A binder for this site had to cover greasy side chains while also accommodating the backbone groups and charged residues scattered among them, since burying a polar atom without a partner costs energy. The target was a VapC family toxin of a type II toxin-antitoxin system from Lichenihabitans, and the binder was a nanobody. All structures and binding effects here were predicted by computation, and none was measured.

Target sequence: MKAVLIDTHALAWGLYASRRLSNVARTTIGEAENVFVSPASLYEMAHKVRLGKWPEMAPFLPNLIDELVEQGIEMVQLDAKICVLAGSMAWPHRDPFDRLLATTALSHAVPIVSADSIFDGIVSRIW

Starting nanobody: EVQLQASGGGFVQPGGSLRLSCAASGATFNIYLMGWFRQAPGKEREFVSAIRADSGGRHYYADSVKGRFTISRDNSKNTVYLQMNSLRAEDTATYYCAWLKKRRYPQPEVYWGQGTQVTVSS

Backbone model:
């Protein structure tokens, strides 16, 4: 597998070694030549931590960007075109983070590593 | 391999205090994060508190325990502590310490201690 985009929950589950990260996902990420993460996922994490909805993620936030760089994970650009396309895409799913991730994966022609079957039919999904 | 020994649980009345300890042995270098989780019967394991191993030793708490619980560590003993004050019936659970080493993403596993029971009853 040359490159993959990992979604918000898969990123987090890999950070704190959750058993919710599937074996296929672990193998795919470990063997990929490029592993991409969207800034939208970082915003989602920080937002949920601030609201008290994801306290187990809080210890990882202060150094998250530096840790991702150290691990060779690439933070892809969330440019204006991706944002407009994500907001406009003919897809009934309402979650803005999922729409940004799907558009980002399509823009880079890579599959998404995600437990969420909502991506099926929109972008190639690995789980 | 790292082995974690959790202790200090017991029975206490509401408003009381307990101090939990988690001592690490074995290959204890490259510690990244140490913490406490708890699991009440019929509930999922939930985050309680964590302390980073880097300089500053930043502390993190679930909202339900802020102001009542204090996490600390003693590096000379490879031990992390959880001071639990103003205990409530809702704090009744098995408490597990957890330890994460710096490793390549994705992290392969969290090291877990055996649980120590905390029971808060009138």
């Amino acid at each position: 597998m040359k490159a993959v985009l990992i979604d918000t929950h898969a990123l987090a589950w890999g950070l704190y070694a959750s058993r919710r990260l599937s074996n296929v996902a672990r193998t795919t990420i470990g063997e990929a030549e490029n592993v991409f993460v969207s800034p939208a996922s970082l915003y989602e994490m920080a937002h949920k931590v601030r609201l008290g909805k994801w306290p187990e993620m809080a210890p990882f936030l202060p150094n998250l960007i530096d840790e991702l760089v150290e691990q060779g994970i690439e933070m892809v650009q969330l440019d204006a075109k991706i944002c407009v396309l994500a907001g406009s895409m003919a897809w009934p799913h309402r979650d803005p983070f999922d729409r940004l991730l799907a558009t980002t994966a399509l823009s880079h022609a890579v599959p998404i590593v995600s437990a969420d079957s909502i991506f099926d039919g929109i972008v190639s999904r690995i789980w | 391999e790292v082995q974690l020994q959790a202790s200090g649980g017991g029975f206490v009345q509401p408003g009381g205090s307990l101090r939990l300890s988690c001592a690490a042995s074995g290959a204890t270098f490259n510690i990244y994060l140490m913490g406490w989780f708890r699991q009440a019967p019929g509930k999922e394991r939930e985050f309680v508190s964590a302390i980073r191993a880097d300089s500053g030793g930043r502390h993190y708490y679930a909202d339900s325990v802020k102001g009542r619980f204090t996490i600390s560590r003693d590096n000379s003993k490879n031990t992390v502590y959880l001071q639990m004050n103003s205990l409530r019936a809702e704090d009744t659970a098995t408490y597990y310490c957890a330890w994460l080493k710096k490793r390549r993403y994705p992290q392969p596993e969290v090291y877990w201690g055996q649980g120590t029971q905390v029971t808060v009853s009138s």

Residues are numbered sequentially along each chain, without an antibody numbering scheme. In the starting model, the binder's CDR3 loop lay against the target's Leu11, Gly14, Leu15, Ile29 and Gln71, while CDR1, CDR2 and framework residues gathered around the target's Pro59 and Phe60. Each trial made swaps in the working design, the best binder so far.

The first trial, E109D, shortened a CDR3 glutamate that only grazed the target's Ala17. Swapping it in was predicted to leave a weaker binder, so it was dropped. The aspartate brushed Ala17 and Arg19, and such faint contacts did not explain the loss.

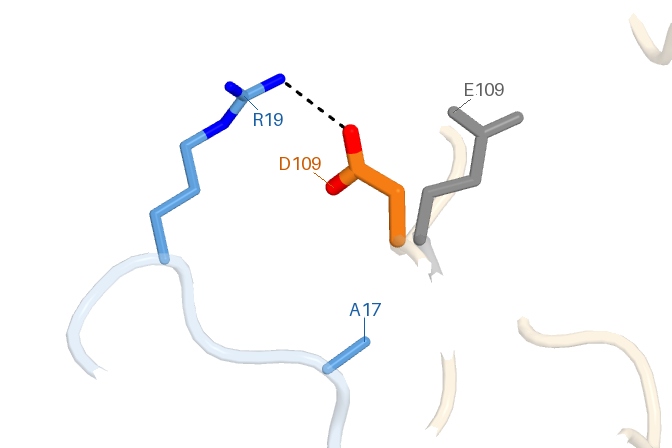
E109D beside the target's Ala17 and Arg19, with the old side chain gray, the new one orange and target residues blue. Here and below, any dashes link polar atoms that lie close in one sampled model; the text goes by what most predictions agree on, which may be fewer bonds.

Next came L33I/R103D/P106N. The binder's Leu33 had rested on the target's Pro59 and Phe60, Arg103 had hydrogen-bonded through its backbone to Gln71, and Pro106 had lain against Gly14, Leu21 and Ile29. With these swaps, the complex was predicted to form far less readily. No reliable placement emerged, and the blame could not be divided among them.

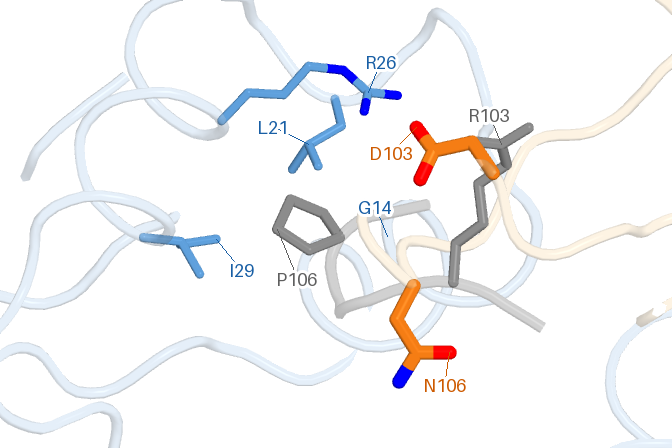
P106N and R103D, overlaid on the earlier pose, near the target's Gly14, Leu21, Arg26 and Ile29.

P108N replaced a CDR3 proline that lightly touched the target's Ala17 and Arg26. Grafting it onto the working design greatly improved the predicted grip, and it was carried forward. Asn108 hydrogen-bonded to the backbone of the target's Leu15. Nearby, the binder's Leu100 gained contact with Tyr16 and Pro106 gained a backbone hydrogen bond to Arg26, although Pro106 left Gly14 and Gln107 left Gly14 and Leu15. Trading a rigid ring for a hydrogen-bond donor probably let the loop settle more favorably.

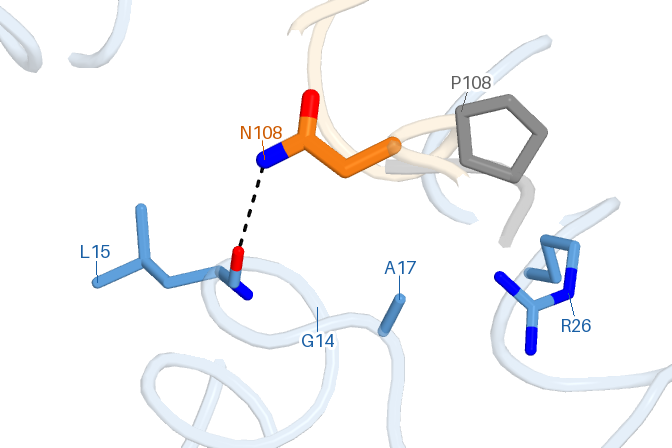
P108N with the target's Gly14, Leu15, Ala17 and Arg26.

Y32I/R58H/Y105E altered all three CDRs. The binder's Tyr32 had leaned on the target's Phe60, and Arg58 had skimmed Pro62. Tyr105 had filled a pocket formed by Ile6, Leu11, Gly14, Leu15, Ile29, Gln71 and Ile73, hydrogen-bonding to the backbone of Ala10 and Leu11 and, through its own backbone, to Gln71. The combination sharply lowered predicted affinity. The pose shifted, Ile32 and His58 found no lasting partners, and Glu105 merely brushed Gly30 and Gln71. A charge would plausibly suit that greasy pocket poorly, though the swap was not tested alone.

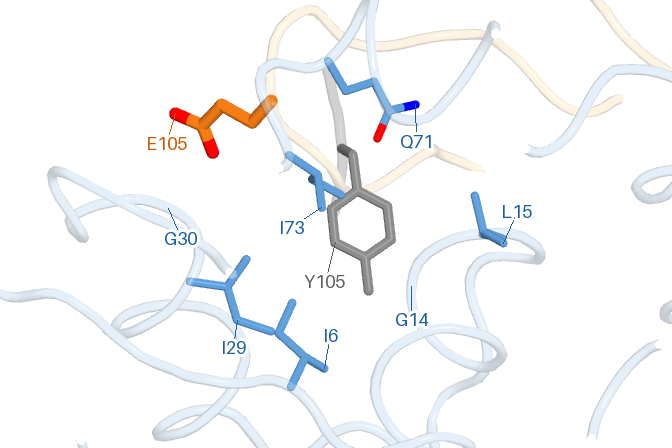
Y105E with the target's Ile6, Leu15, Ile29, Gly30, Gln71 and Ile73.

In L33F/P106R/Q107L, the binder's Leu33 had been touching the target's Pro59 and Phe60, Pro106 had met Leu21, Arg26 and Ile29, and Gln107 had rested on Arg26. This variant was predicted to bind far worse. It could not be placed with confidence. An arginine so near the target's Arg26 may have been unwelcome, but any of the swaps could have contributed.

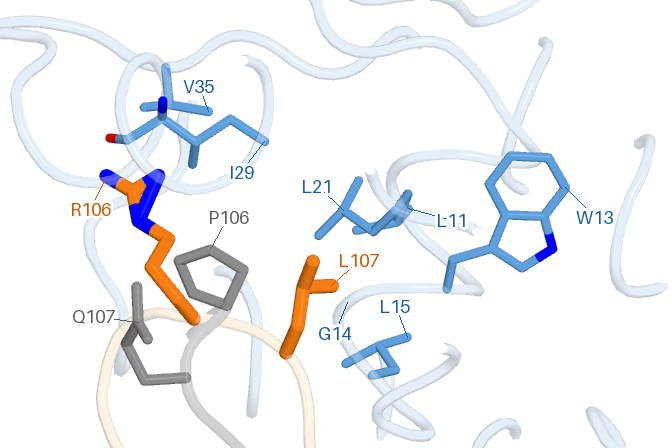
P106R and Q107L, overlaid on the earlier pose, near the target's Gly14, Leu15, Leu21 and Ile29.

Q107F put an aromatic ring where the binder's glutamine lay along the target's Arg26. Swapping it in left a much weaker binder in the prediction. Phe107 kept the Arg26 contact and reached Gly30 as well, so the contacts offered no explanation. Touching more of the target did not guarantee a gain.

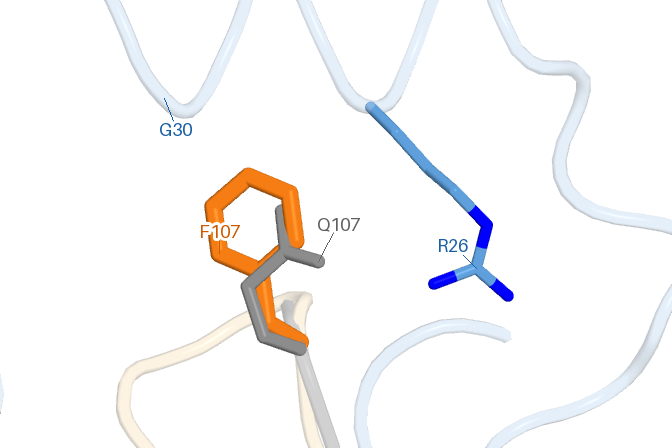
Q107F beside the target's Arg26 and Gly30.

R52F changed a CDR2 arginine that hydrogen-bonded to the target's Asn63 and to the backbone of Pro59. After this swap, the complex was expected to form far less readily. Phe52 sat against Pro59 without either bond, and the binder's Phe47 lost touch with the target's Glu56. Nonpolar contact apparently could not replace a hydrogen-bond donor here.

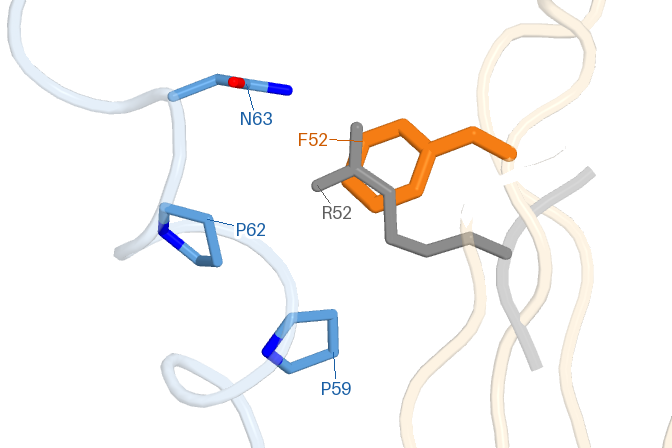
R52F with the target's Pro59, Pro62 and Asn63.

Y105L exchanged the binder's pocket-filling tyrosine for a smaller hydrophobic residue. Grafting it on greatly loosened the modelled grip. Leu105 still met the target's Gly14, Leu15 and Gln71, but no longer reached Ile6, Leu11, Ile29 or Ile73, and the hydroxyl's bonds were gone. Leucine was probably too short to fill the space.

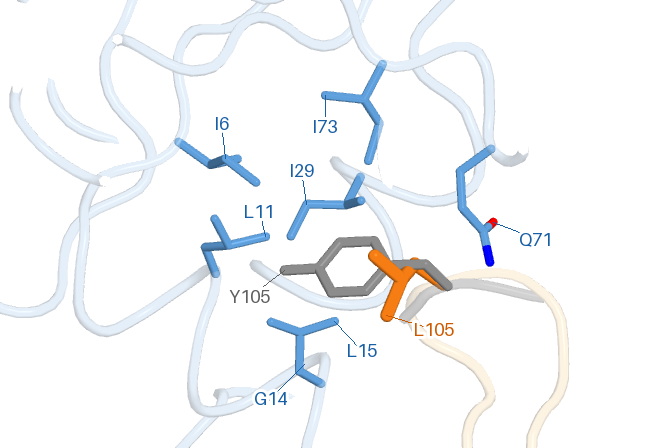
Y105L among the target's Ile6, Leu11, Gly14, Leu15, Ile29, Gln71 and Ile73.

Y105N put a small amide in place of the same tyrosine, whose hydroxyl had reached the target's backbone at Ala10 and Leu11. It lowered predicted affinity steeply. The variant had no dependable binding orientation. Asparagine can form hydrogen bonds, but it likely lacked both the reach and the nonpolar surface for this pocket.

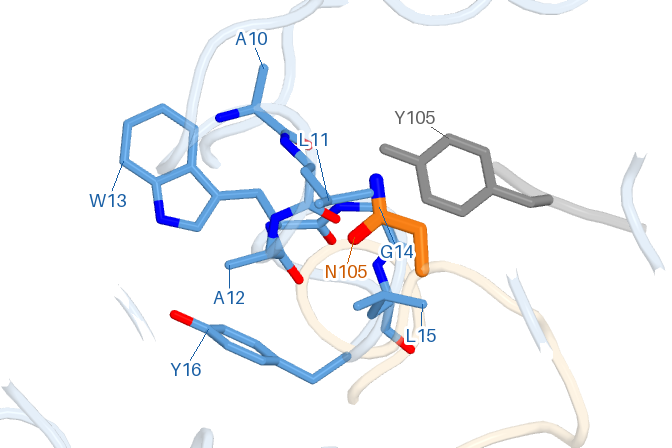
Y105N, overlaid on the earlier pose, near the target's Ala10, Leu11, Gly14 and Leu15.

R52H offered a polar ring in place of the binder's arginine, partner to the target's Pro59 backbone and Asn63. The variant was predicted to bind about as well, and the working design kept its arginine. His52 lay against Pro59 and preserved the bond to its backbone, while losing Asn63. Taken with the phenylalanine result, this suggested that the Pro59 bond mattered more than arginine's length or charge.

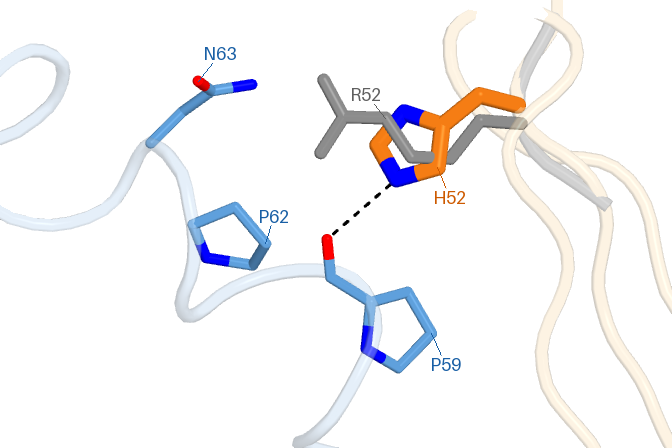
R52H with the target's Pro59, Pro62 and Asn63.

G56E added an acidic side chain to a CDR2 glycine that had no persistent contact with the target. Swapping it in was expected to leave a roughly equal binder, and it was not adopted. The glutamate found no partner either, presumably remaining in solvent.

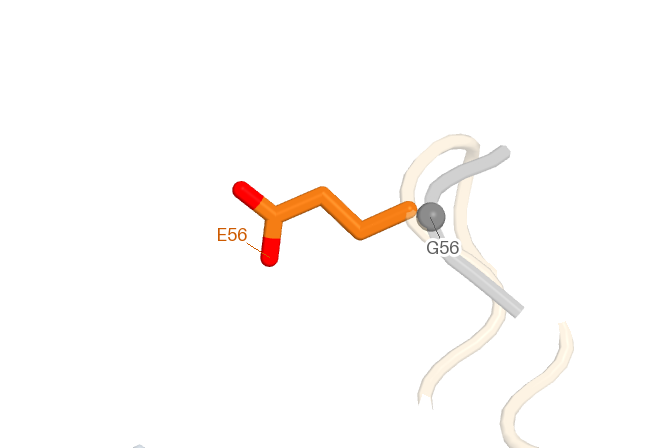
G56E, with no target residue near enough to be drawn.

L33W enlarged the CDR1 leucine that rested on the target's Pro59 and Phe60. With this swap, the complex was predicted to form less readily. Trp33 touched the same residues, so the contacts left the loss unexplained, although its bulk may have fitted awkwardly.

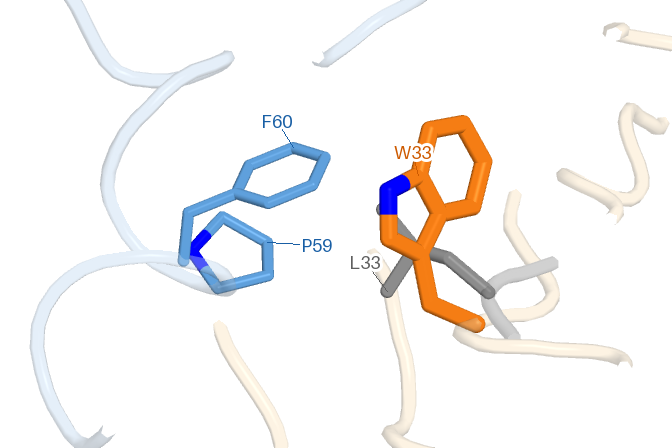
L33W against the target's Pro59 and Phe60.

R104N/Y105D/P106V rewrote a stretch of CDR3. The binder's Arg104 had grazed the target's Gln71, Tyr105 had occupied the pocket, and Pro106 had adjoined Leu21, Arg26 and Ile29. Grafting these on severely loosened the predicted grip. No trustworthy complex resulted. A short, charged residue at 105 was a plausible cause, given the single swaps there, but its effect was not isolated.

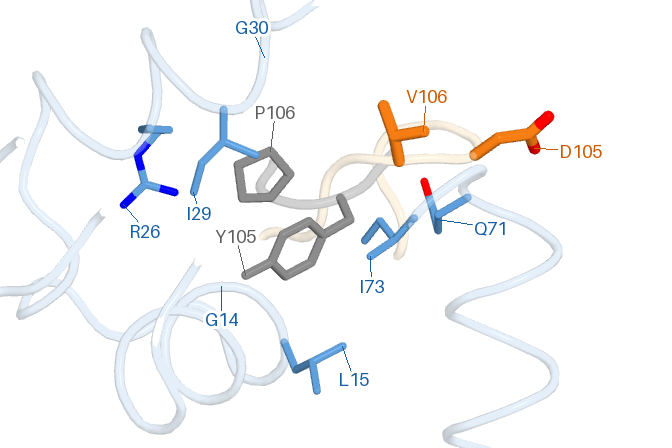
Y105D and P106V, overlaid on the earlier pose, near the target's Leu15, Arg26, Ile29 and Gln71.

Y32K/R103L/P106V changed the binder's Tyr32, which touched the target's Phe60, Arg103, by now only lightly touching Gln71, and Pro106, beside Leu21, Arg26 and Ile29. Together they cut computed affinity sharply. The binder's position was again uncertain. Every variant lacking Pro106 had behaved this way, hinting that its ring shaped the loop, though each also carried other swaps.

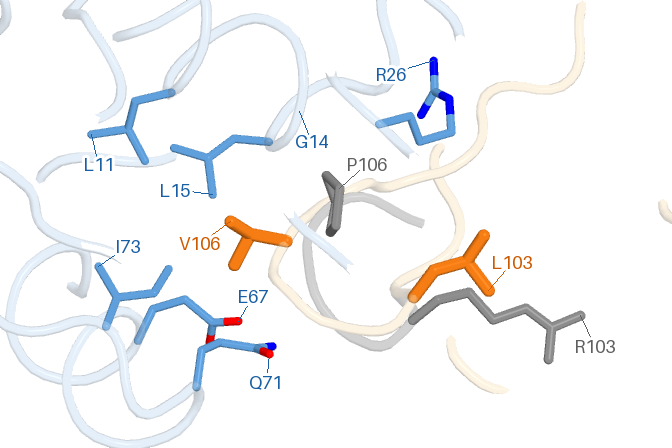
P106V and R103L, overlaid on the earlier pose, near the target's Leu15, Arg26, Glu67 and Gln71.

L100V shortened a CDR3 leucine that spanned the target's Tyr16 and Phe60. The variant was predicted to bind worse. Val100 only skimmed Leu15 and Tyr16 and lost Phe60, suggesting that leucine's extra length was needed to reach both rings.

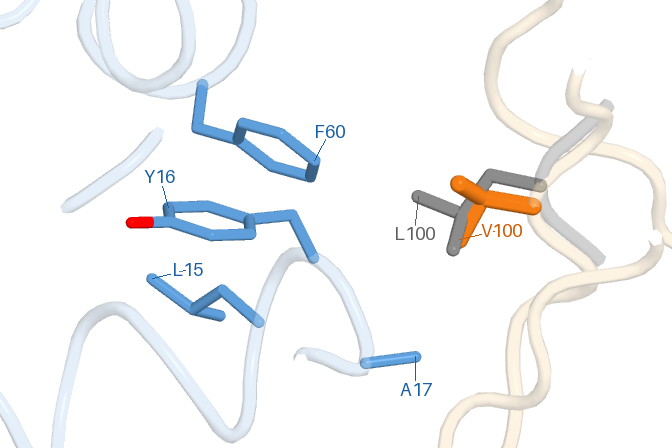
L100V with the target's Leu15, Tyr16, Ala17 and Phe60.

Y32I/Y105F/Q107F replaced the binder's Tyr32 beside the target's Phe60, Tyr105 in the pocket and Gln107 along Arg26. Swapping these in was predicted to leave a stronger binder, and all were kept. Ile32 made no lasting contact, while Phe107 met Arg26 and Gly30. Phe105 retained tyrosine's packing partners and its backbone bond to Gln71, losing only the hydroxyl's bonds. The ring therefore seemed to matter more than the hydroxyl. No single swap could be credited, and since Q107F alone had fared much worse, its effect apparently depended on the accompanying changes.

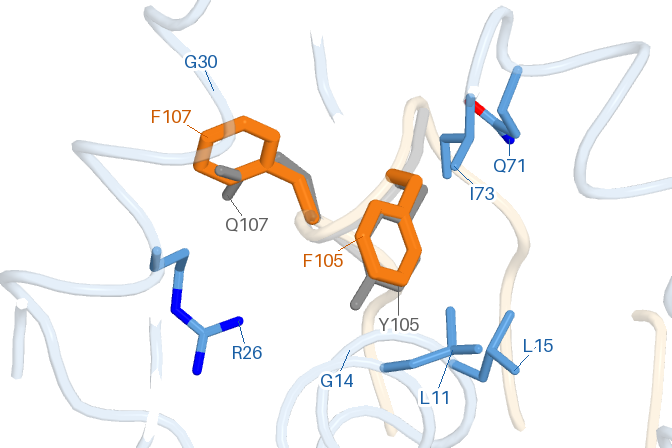
Y105F and Q107F with the target's Leu11, Leu15, Arg26, Gly30, Gln71 and Ile73.

The best design overall was thus Y32I/Y105F/Q107F/P108N, predicted to bind far better than the starting nanobody. Its confidently modelled interface also included salt bridges from the binder's Lys102 to the target's Glu67 and Glu70, and a hydrogen bond from Arg104 to the backbone of Gly30.

Final sequence: EVQLQASGGGFVQPGGSLRLSCAASGATFNIILMGWFRQAPGKEREFVSAIRADSGGRHYYADSVKGRFTISRDNSKNTVYLQMNSLRAEDTATYYCAWLKKRRFPFNEVYWGQGTQVTVSS

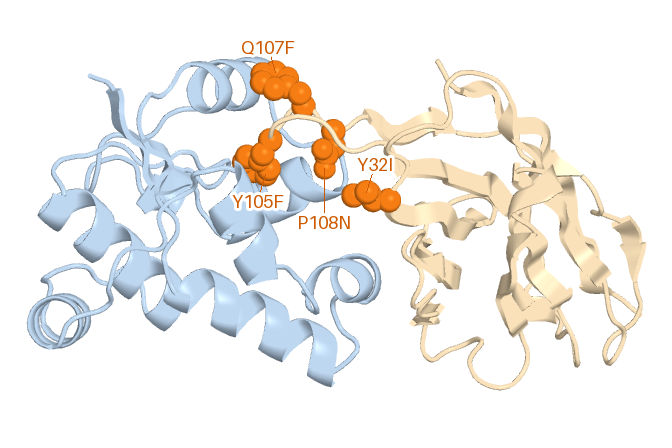
The whole final complex, with the target pale blue, the binder pale orange and the side chains that differ from the start as orange spheres.

For this target, the predictions favored an aromatic ring at binder position 105, filling the pocket lined by the target's Ile6, Leu11, Leu15, Ile29 and Ile73, and an asparagine at 108 bonding to the Leu15 backbone. They favored a hydrogen-bond donor at 52, arginine or histidine, for the target's Pro59 backbone, and leucines at 33 and 100 around its Phe60. Keeping the binder's Pro106 looked prudent, on less direct evidence. They disfavored small or charged residues at 105, phenylalanine at 52, tryptophan at 33, and shorter side chains at 100 or 109. Phenylalanine at 107 was favored only in company with Ile32 and Phe105.